The target was acylphosphatase, and the binder was a nanobody.

Target sequence: MKRKRLTIHGRVQGVGFRAAAKQKADYLGICGWVKNQPDGTVLMEAEGEETVLNTFVDEISKGPTPFSSIRHIDQEDREDSKQHNKFKVIH

Starting nanobody, numbered sequentially along the chain: QVQLVESGGGLVQAGGSLRLSCAASGNISRILVVGWYRQTPGSQRELVATILAKDGSYAGNTNYVDSVKGRFTISGDNAKNTVYLQMSSLKPEDTAVYYCNLVGYRGGSGGADSYWGQGTQVTVSS

This is the structural model for those sequences.
């Protein structure tokens, strides 16, 4: 079980990004949360199995909707995962 | 449970090609993703390529680390329960032990079961 904190830069607010991230997370069994930030970025915490988590980040980095585009993702690895039981969109 | 056997490694000249195979056996529940990792002595393993499951088969989206894009291709054969890594234009820096990793969803708890092969050596001479 691995956990990451992600700050996602680009055209990522108002383009269905958070809902698409939740859909992929639910499919892959990823837990955590995602929220819009006042500075225009999206902040996310994601936890899951190492390969699944890295795959999830790769899928997100491609732009999970046609209207989103990812300029850069800041990633911070977190040790010994905090226990989340679902993936939530924070509004 | 689930066993993974890698094959197809070996010694090859720079610019050459190899195809790695990962044959899966055992009782596999819902497959989420299959990946290839590689590792050199003294380093942490690196995820090289993944293929997501789609409709219970090895047919979903693929992802690659930047250093292998355009040179490596991951694919699957559901009938043989096997995932492949086709490696072309090999470089000395691709020299590593390559490991297959299969992840299945346990359900209910939100957990995943991760299975690893024993690894296959790929050596690319200059």
């Amino acid at each position: 079980m691995k956990r990451k904190r992600l700050t996602i830069h680009g055209r990522v607010q108002g383009v269905g990004f958070r809902a698409a991230a939740k859909q992929k997370a639910d499919y892959l069994g990823i837990c955590g949360w995602v929220k819009n930030q006042p500075d225009g970025t999206v902040l996310m915490e994601a936890e899951g199995e190492e390969t699944v988590l890295n795959t999830f980040v790769d899928e997100i980095s491609k732009g999970p909707t046609p209207f989103s585009s990812i300029r850069h993702i800041d990633q911070e690895d977190r040790e010994d995962s905090k226990q989340h039981n679902k993936f939530k969109v924070i509004h | 449970q689930v066993q993974l056997v890698e094959s197809g490694g070996g010694l090859v000249q720079a610019g050459g090609s190899l195809r790695l195979s990962c044959a899966a056996s055992g009782n596999i529940s819902r497959i989420l993703v299959v990946g290839w990792y590689r590792q050199t002595p003294g380093s942490q393993r690196e995820l090289v390529a993944t293929i997501l499951a789609k409709d219970g088969s090895y047919a979903g989206n693929t992802n690659y680390v930047d250093s292998v894009k355009g040179r490596f291709t991951i694919s699957g054969d559901n009938a043989k329960n096997t995932v492949y890594l086709q490696m072309s234009s090999l470089k000395p820096e691709d020299t590593a032990v390559y490991y297959c990793n299969l992840v299945g969803y346990r359900g209910g708890s939100g957990g995943a079961d991760s299975y690893w092969g024993q690894g296959t050596q790929v050596t690319v001479s200059s």

All structures and binding outcomes below are computed predictions, and none has been tested by experiment.

## Mutant 1: R30S+L32P

In the binder's CDR1, R30 grazed target Y27, while L32 rested against target L28 and V52. In this binder, R30S+L32P greatly reduced predicted binding. S30 had no lasting contact, and P32 only brushed target Y27 and L28. Binder L52 gained contact with target L28, but binder V33 lost target T51. Proline may have thinned the hydrophobic contact or distorted the loop, although the two substitutions were not separated.

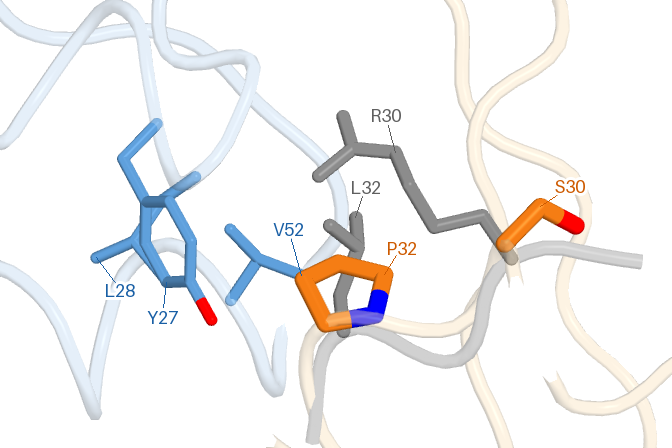
R30S+L32P is shown near target Y27, L28 and V52, with old side chains gray, new ones orange and target residues blue. In every panel, a dashed line is a polar contact in that particular model; the discussion ignores those that don't recur across predictions.

## Mutant 2: T50H

The starting design remained the parent. Its CDR2 residue T50 lay at the edge of contact with target T51 and T55. For this binder, T50H severely hindered predicted binding. The mutant could not be placed reliably on the target, possibly because an imidazole ring needs more room than threonine does against this helix.

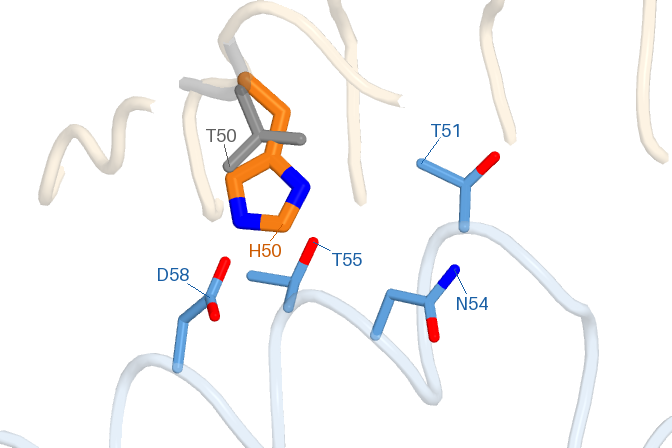
T50H is overlaid on the parent's pose beside target T51, N54, T55 and D58.

## Mutant 3: A53S+S114I

Binder A53 in CDR2 made a backbone hydrogen bond to target Y27, and S114 in CDR3 lay against target E49 and hydrogen-bonded to it. With A53S+S114I, predicted binding worsened sharply. No dependable binding mode emerged. Isoleucine has no hydroxyl to offer a carboxylate, which is a plausible cause, but a contribution from A53S could not be excluded.

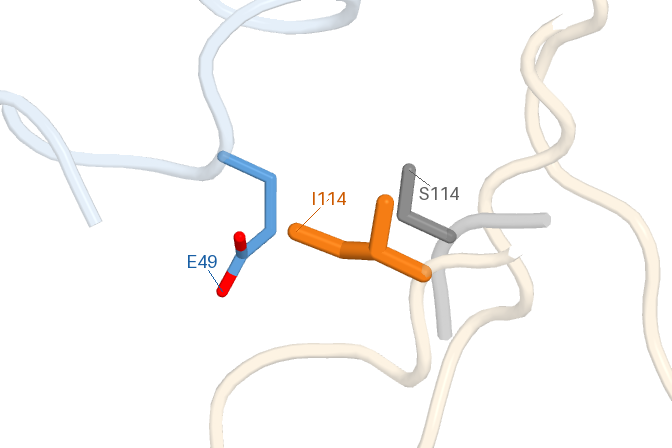
The S114I substitution is shown with target E49.

## Mutant 4: A53V

Binder A53, with its backbone hydrogen bond to target Y27, was next changed alone. Under A53V, the predicted interface became neither appreciably stronger nor weaker, and the parent was retained. V53 kept the same bond. A main-chain interaction can survive a change of side chain, and the extra methyl groups apparently found nothing useful to touch.

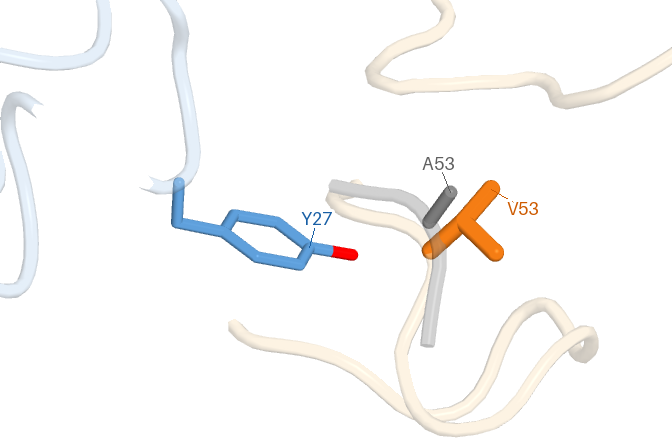
A53V is shown with target Y27.

## Mutant 5: R30G+L32Y

Binder R30 lightly touched target Y27, and L32 made hydrophobic contact with target L28 and V52. In this binder, R30G+L32Y greatly reduced predicted binding. The position of the mutant on the target was uncertain. Glycine could have loosened CDR1 and tyrosine could have crowded the interface, but this pair did not distinguish between those explanations.

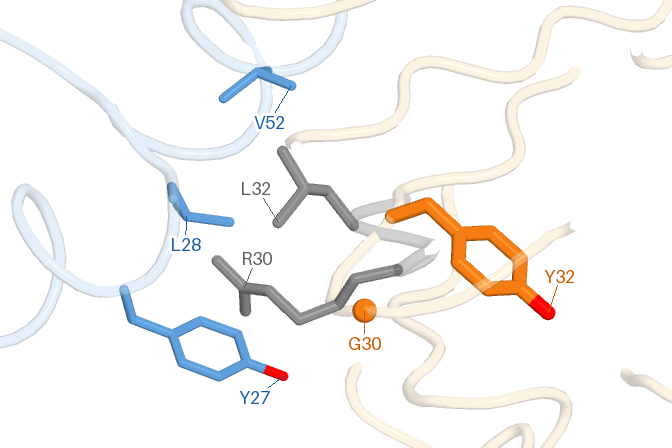
R30G+L32Y is overlaid on the parent's pose near target Y27, L28 and V52.

## Mutant 6: R30K

The single substitution R30K kept a positive charge where the binder's arginine had skimmed target Y27. For this binder, R30K was essentially neutral for predicted binding and was not carried forward. K30 made no persistent contact with the target, suggesting that the arginine's marginal contact had contributed little.

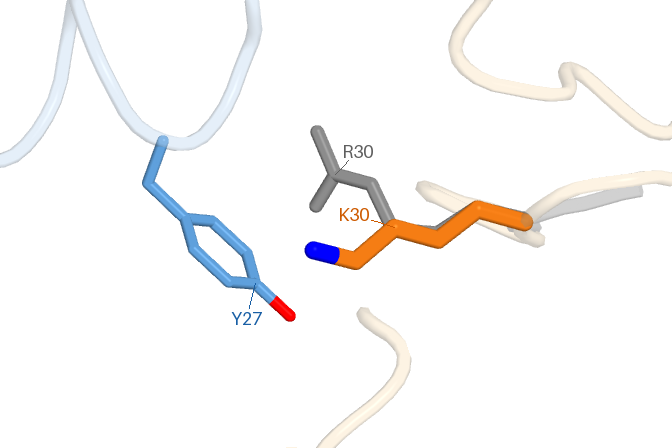
R30K is shown with target Y27.

## Mutant 7: S57K+Y105R

Binder S57 in CDR2 had no regular contact with the target, and Y105 in CDR3 only brushed target G29. With S57K+Y105R, predicted binding improved, and this mutant became the parent. K57 likewise made no lasting contact, whereas R105 hydrogen-bonded to the backbone of target D26 and Y27. These residues lie at the end of a helix, where exposed carbonyls suit a guanidinium group. The contacts pointed to R105, although this pair alone could not assign the credit.

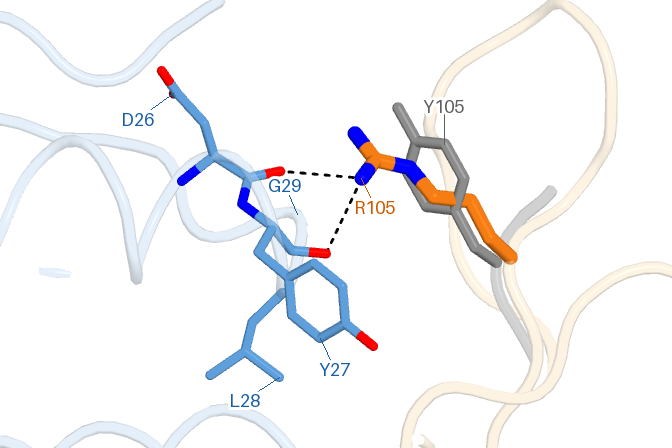
The Y105R substitution is shown with target D26, Y27, L28 and G29.

## Mutant 8: N101W

Binder N101, at the base of CDR3, hydrogen-bonded to target T51. Under N101W, the predicted interface became much weaker. The modelling did not settle on a trustworthy complex. Tryptophan probably removed a well-matched amide while forcing a large ring into a space where the two proteins sat close together.

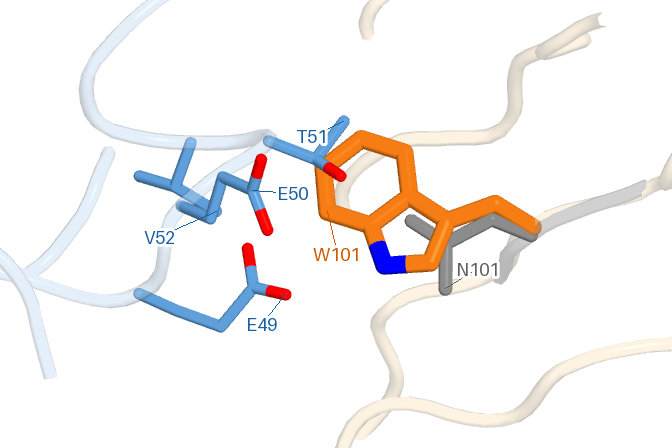
N101W is overlaid on the parent's pose beside target E49, E50, T51 and V52.

## Mutant 9: R105Y

R105Y restored the original tyrosine while keeping binder K57. In the parent, R105 bonded to the main chain of target D26 and Y27. In this binder, R105Y reduced predicted binding, so the arginine was kept. Y105 again made only glancing contact with target G29. This reversion isolated a benefit of arginine, probably from its reach and its ability to donate hydrogen bonds to the helix end.

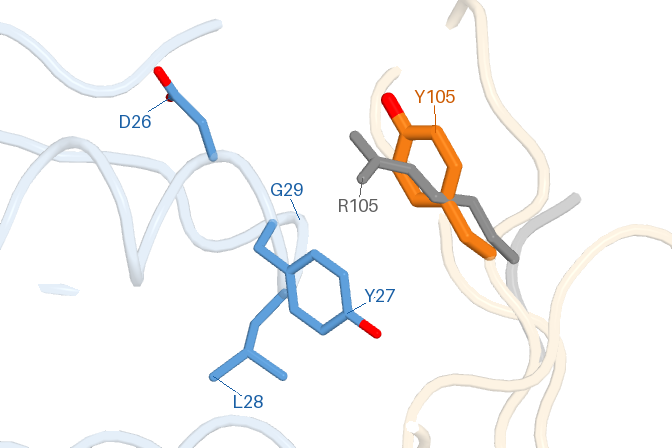
R105Y is shown with target D26, Y27, L28 and G29.

## Mutant 10: V33Y

Binder V33 in CDR1 sat against target T51 and V52. For this binder, V33Y severely hindered predicted binding. No credible docked arrangement was obtained. Valine presents a compact nonpolar surface to the start of this target helix, and a long aromatic side chain probably could not be accommodated in its place.

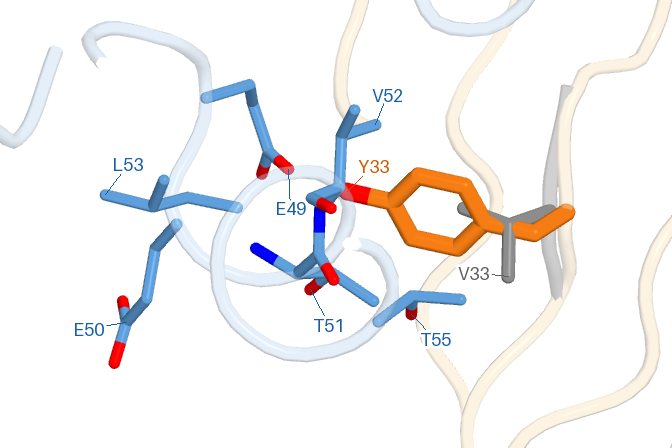
V33Y is overlaid on the parent's pose near target E49, E50, T51, V52, L53 and T55.

## Mutant 11: R105Y+S114F

Both substitutions fell in the binder's CDR3, where R105 bonded to the backbone of target D26 and Y27, and S114 bonded to target E49. With R105Y+S114F, predicted binding worsened sharply. The mutant had no well-defined placement. Because R105Y alone had cost less, S114F probably added to the damage by putting a bulky nonpolar ring against the glutamate.

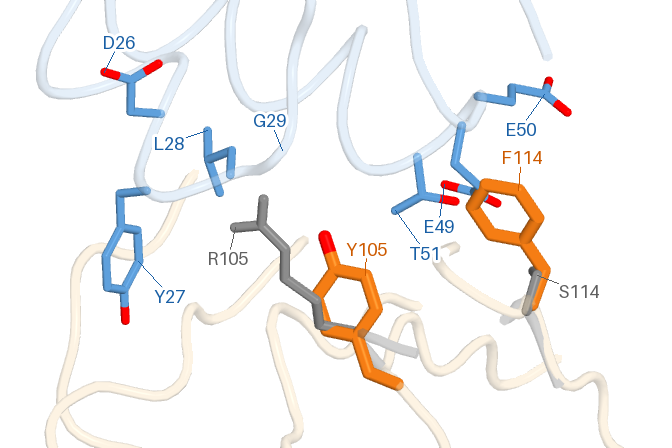
R105Y+S114F is overlaid on the parent's pose near target D26 to G29 and E49 to T51.

## Mutant 12: L52P+A112D

Binder L52 in CDR2 lay against target T55 and E59, while A112 in CDR3 just reached target E49. Under L52P+A112D, the predicted interface became much weaker. The binding geometry was left unresolved. Proline could have disturbed the CDR2 backbone, and aspartate could have been repelled by target E49, but their effects were confounded.

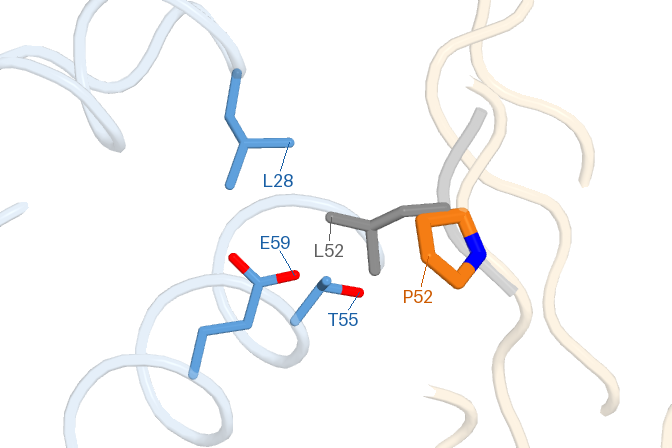
The L52P substitution is shown with target L28, T55 and E59.

## Mutant 13: L52P

Binder L52, in contact with target T55 and E59, was then replaced on its own. In this binder, L52P greatly reduced predicted binding even without A112D. P52 held no contact with the target. In the binder's framework, N61 lost its hydrogen bond and contact with target E59, and T62 lost its backbone bond to target K62, although Y37 gained contact with target E50. The spread of these losses suggested that position 52 helps seat the neighbouring framework against the helix.

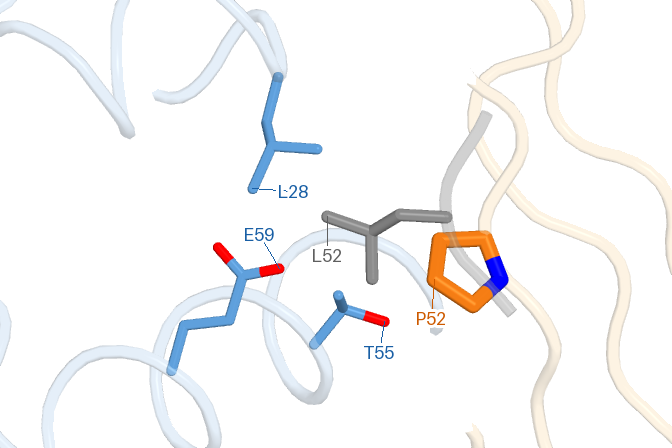
L52P is shown with target L28, T55 and E59.

## Mutant 14: V33I+T50I

Binder V33 contacted target T51 and V52, and binder T50 lightly touched target T51 and T55. For this binder, V33I+T50I severely hindered predicted binding. No reliable complex was modelled. Both substitutions added only modest bulk, but on the same stretch of target helix. Together with V33Y and T50H, this suggested little spare room, although neither isoleucine was tested alone.

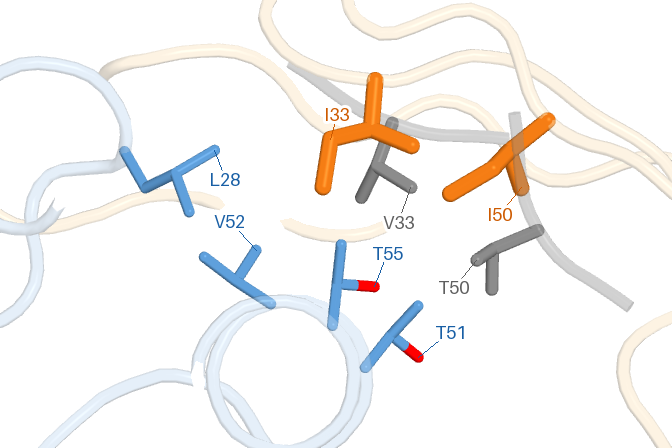
V33I+T50I is shown with target L28, T51, V52 and T55.

## Mutant 15: N101Y+R105F

Binder N101 hydrogen-bonded to target T51, and R105 to the backbone of target D26 and Y27. With N101Y+R105F, predicted binding worsened sharply. The mutant's orientation on the target could not be established. Aromatic residues had already fared poorly at each position separately, so both lost polar interactions may have mattered.

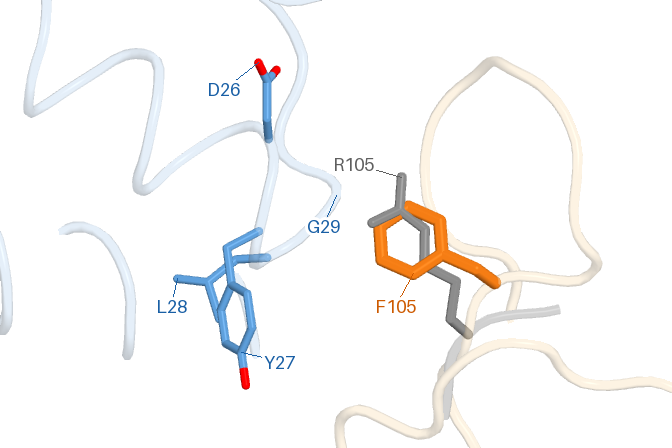
The R105F substitution is shown with target D26, Y27, L28 and G29.

## Mutant 16: S114R

S114R placed a positive charge where the binder's serine had touched and hydrogen-bonded to target E49. Under S114R, the predicted interface became much weaker. There was no convincing bound model, and thus no evidence of a salt bridge. Isoleucine, phenylalanine and arginine had now all appeared here in poorly performing mutants, suggesting that the site needs a small side chain more than a complementary charge.

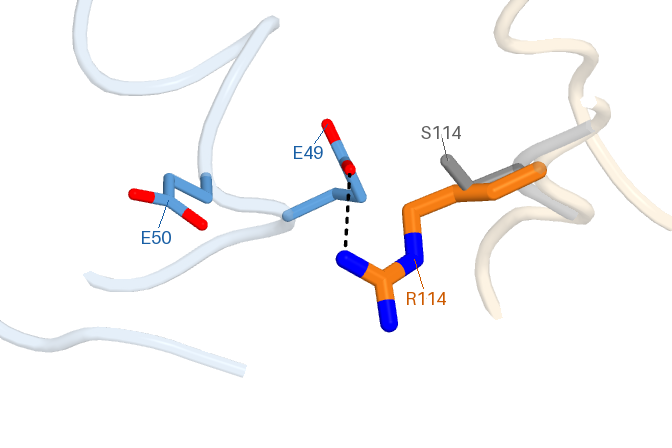
S114R is shown with target E49 and E50.

## Mutant 17: L32Y

In the parent, which still carried S57K+Y105R, binder L32 rested against target L28. In this binder, L32Y greatly reduced predicted binding. Y32 contacted target L28 and G29, binder L52 gained target Y27 and L28, and binder K54 formed a backbone hydrogen bond to target Y27. However, binder R105 lost its bonds to target D26 and Y27. The ring may have displaced the arginine from the helix end, a loss the added contacts evidently did not offset.

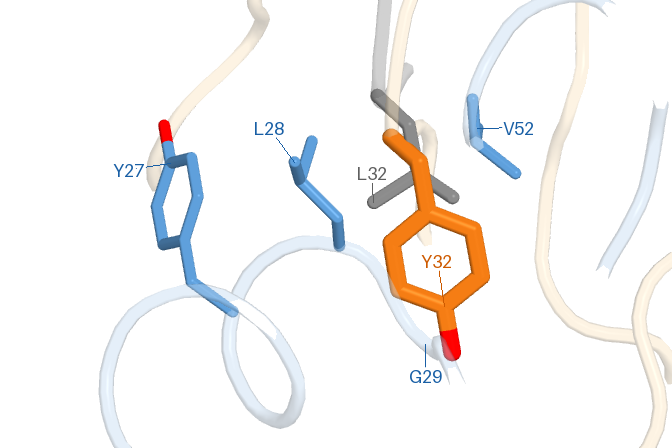
L32Y is shown with target Y27, L28, G29 and V52.

## Mutant 18: L52I

L52I moved the side-chain branch closer to the backbone at the binder position that contacted target T55 and E59. For this binder, L52I helped predicted binding and was retained. I52 kept those contacts and also reached target Y27 and L28, while binder V33 lost contact with target T51. Isoleucine's shape probably let it bridge the two target helices without added volume.

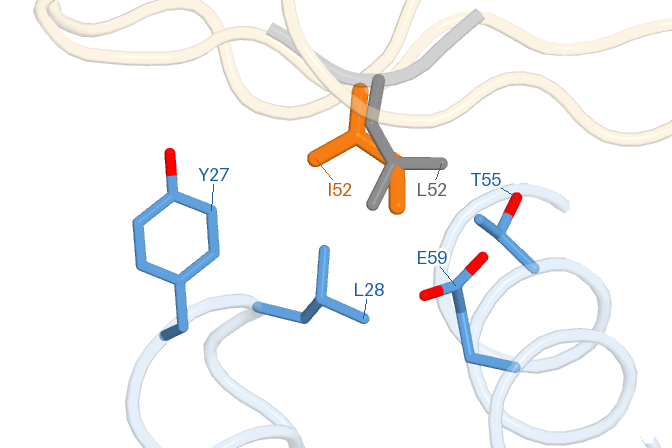
L52I is shown with target Y27, L28, T55 and E59.

## Final design and target preferences

The best design carried L52I+S57K+Y105R: QVQLVESGGGLVQAGGSLRLSCAASGNISRILVVGWYRQTPGSQRELVATIIAKDGKYAGNTNYVDSVKGRFTISGDNAKNTVYLQMSSLKPEDTAVYYCNLVGRRGGSGGADSYWGQGTQVTVSS

Its predicted binding was far better than that of the starting design, and its interface was modelled with moderate confidence.

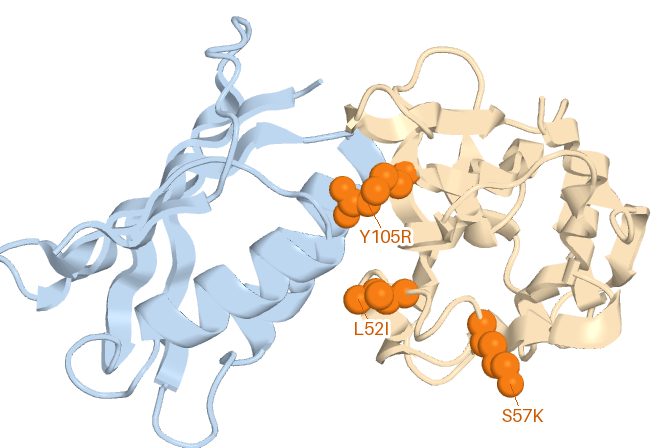
The final complex is shown with the target pale blue, the binder pale orange and the side chains that differ from the start as orange spheres.

The predictions favored compact aliphatic side chains at the centre of the interface. Binder I52 spanned target Y27, L28, T55 and E59, while binder L32, V33 and V103 gathered around target V52.

Polar contacts surrounded this centre. Binder N101 and Y37 hydrogen-bonded to target T51, and binder S114 to target E49. Framework residues N61, T62 and N63 engaged target D58, E59 and K62, although no framework substitution was tested. Binder position 53 bonded to target Y27 through its backbone and accepted alanine or valine.

Arginine was preferred to tyrosine at binder position 105, probably for its bonds to the backbone of target D26 and Y27. Those bonds were not among the final model's established contacts, so that explanation remained tentative. No separate benefit was shown for binder K57.

The predictions disfavored proline at binder position 52, aromatic rings at positions 32, 33, 50 and 101, and larger replacements for S114, even a positively charged one. Overall, they favored close-fitting hydrophobic residues against the target's helices, small polar partners for target T51 and E49, and a long hydrogen-bond donor near target D26 and Y27.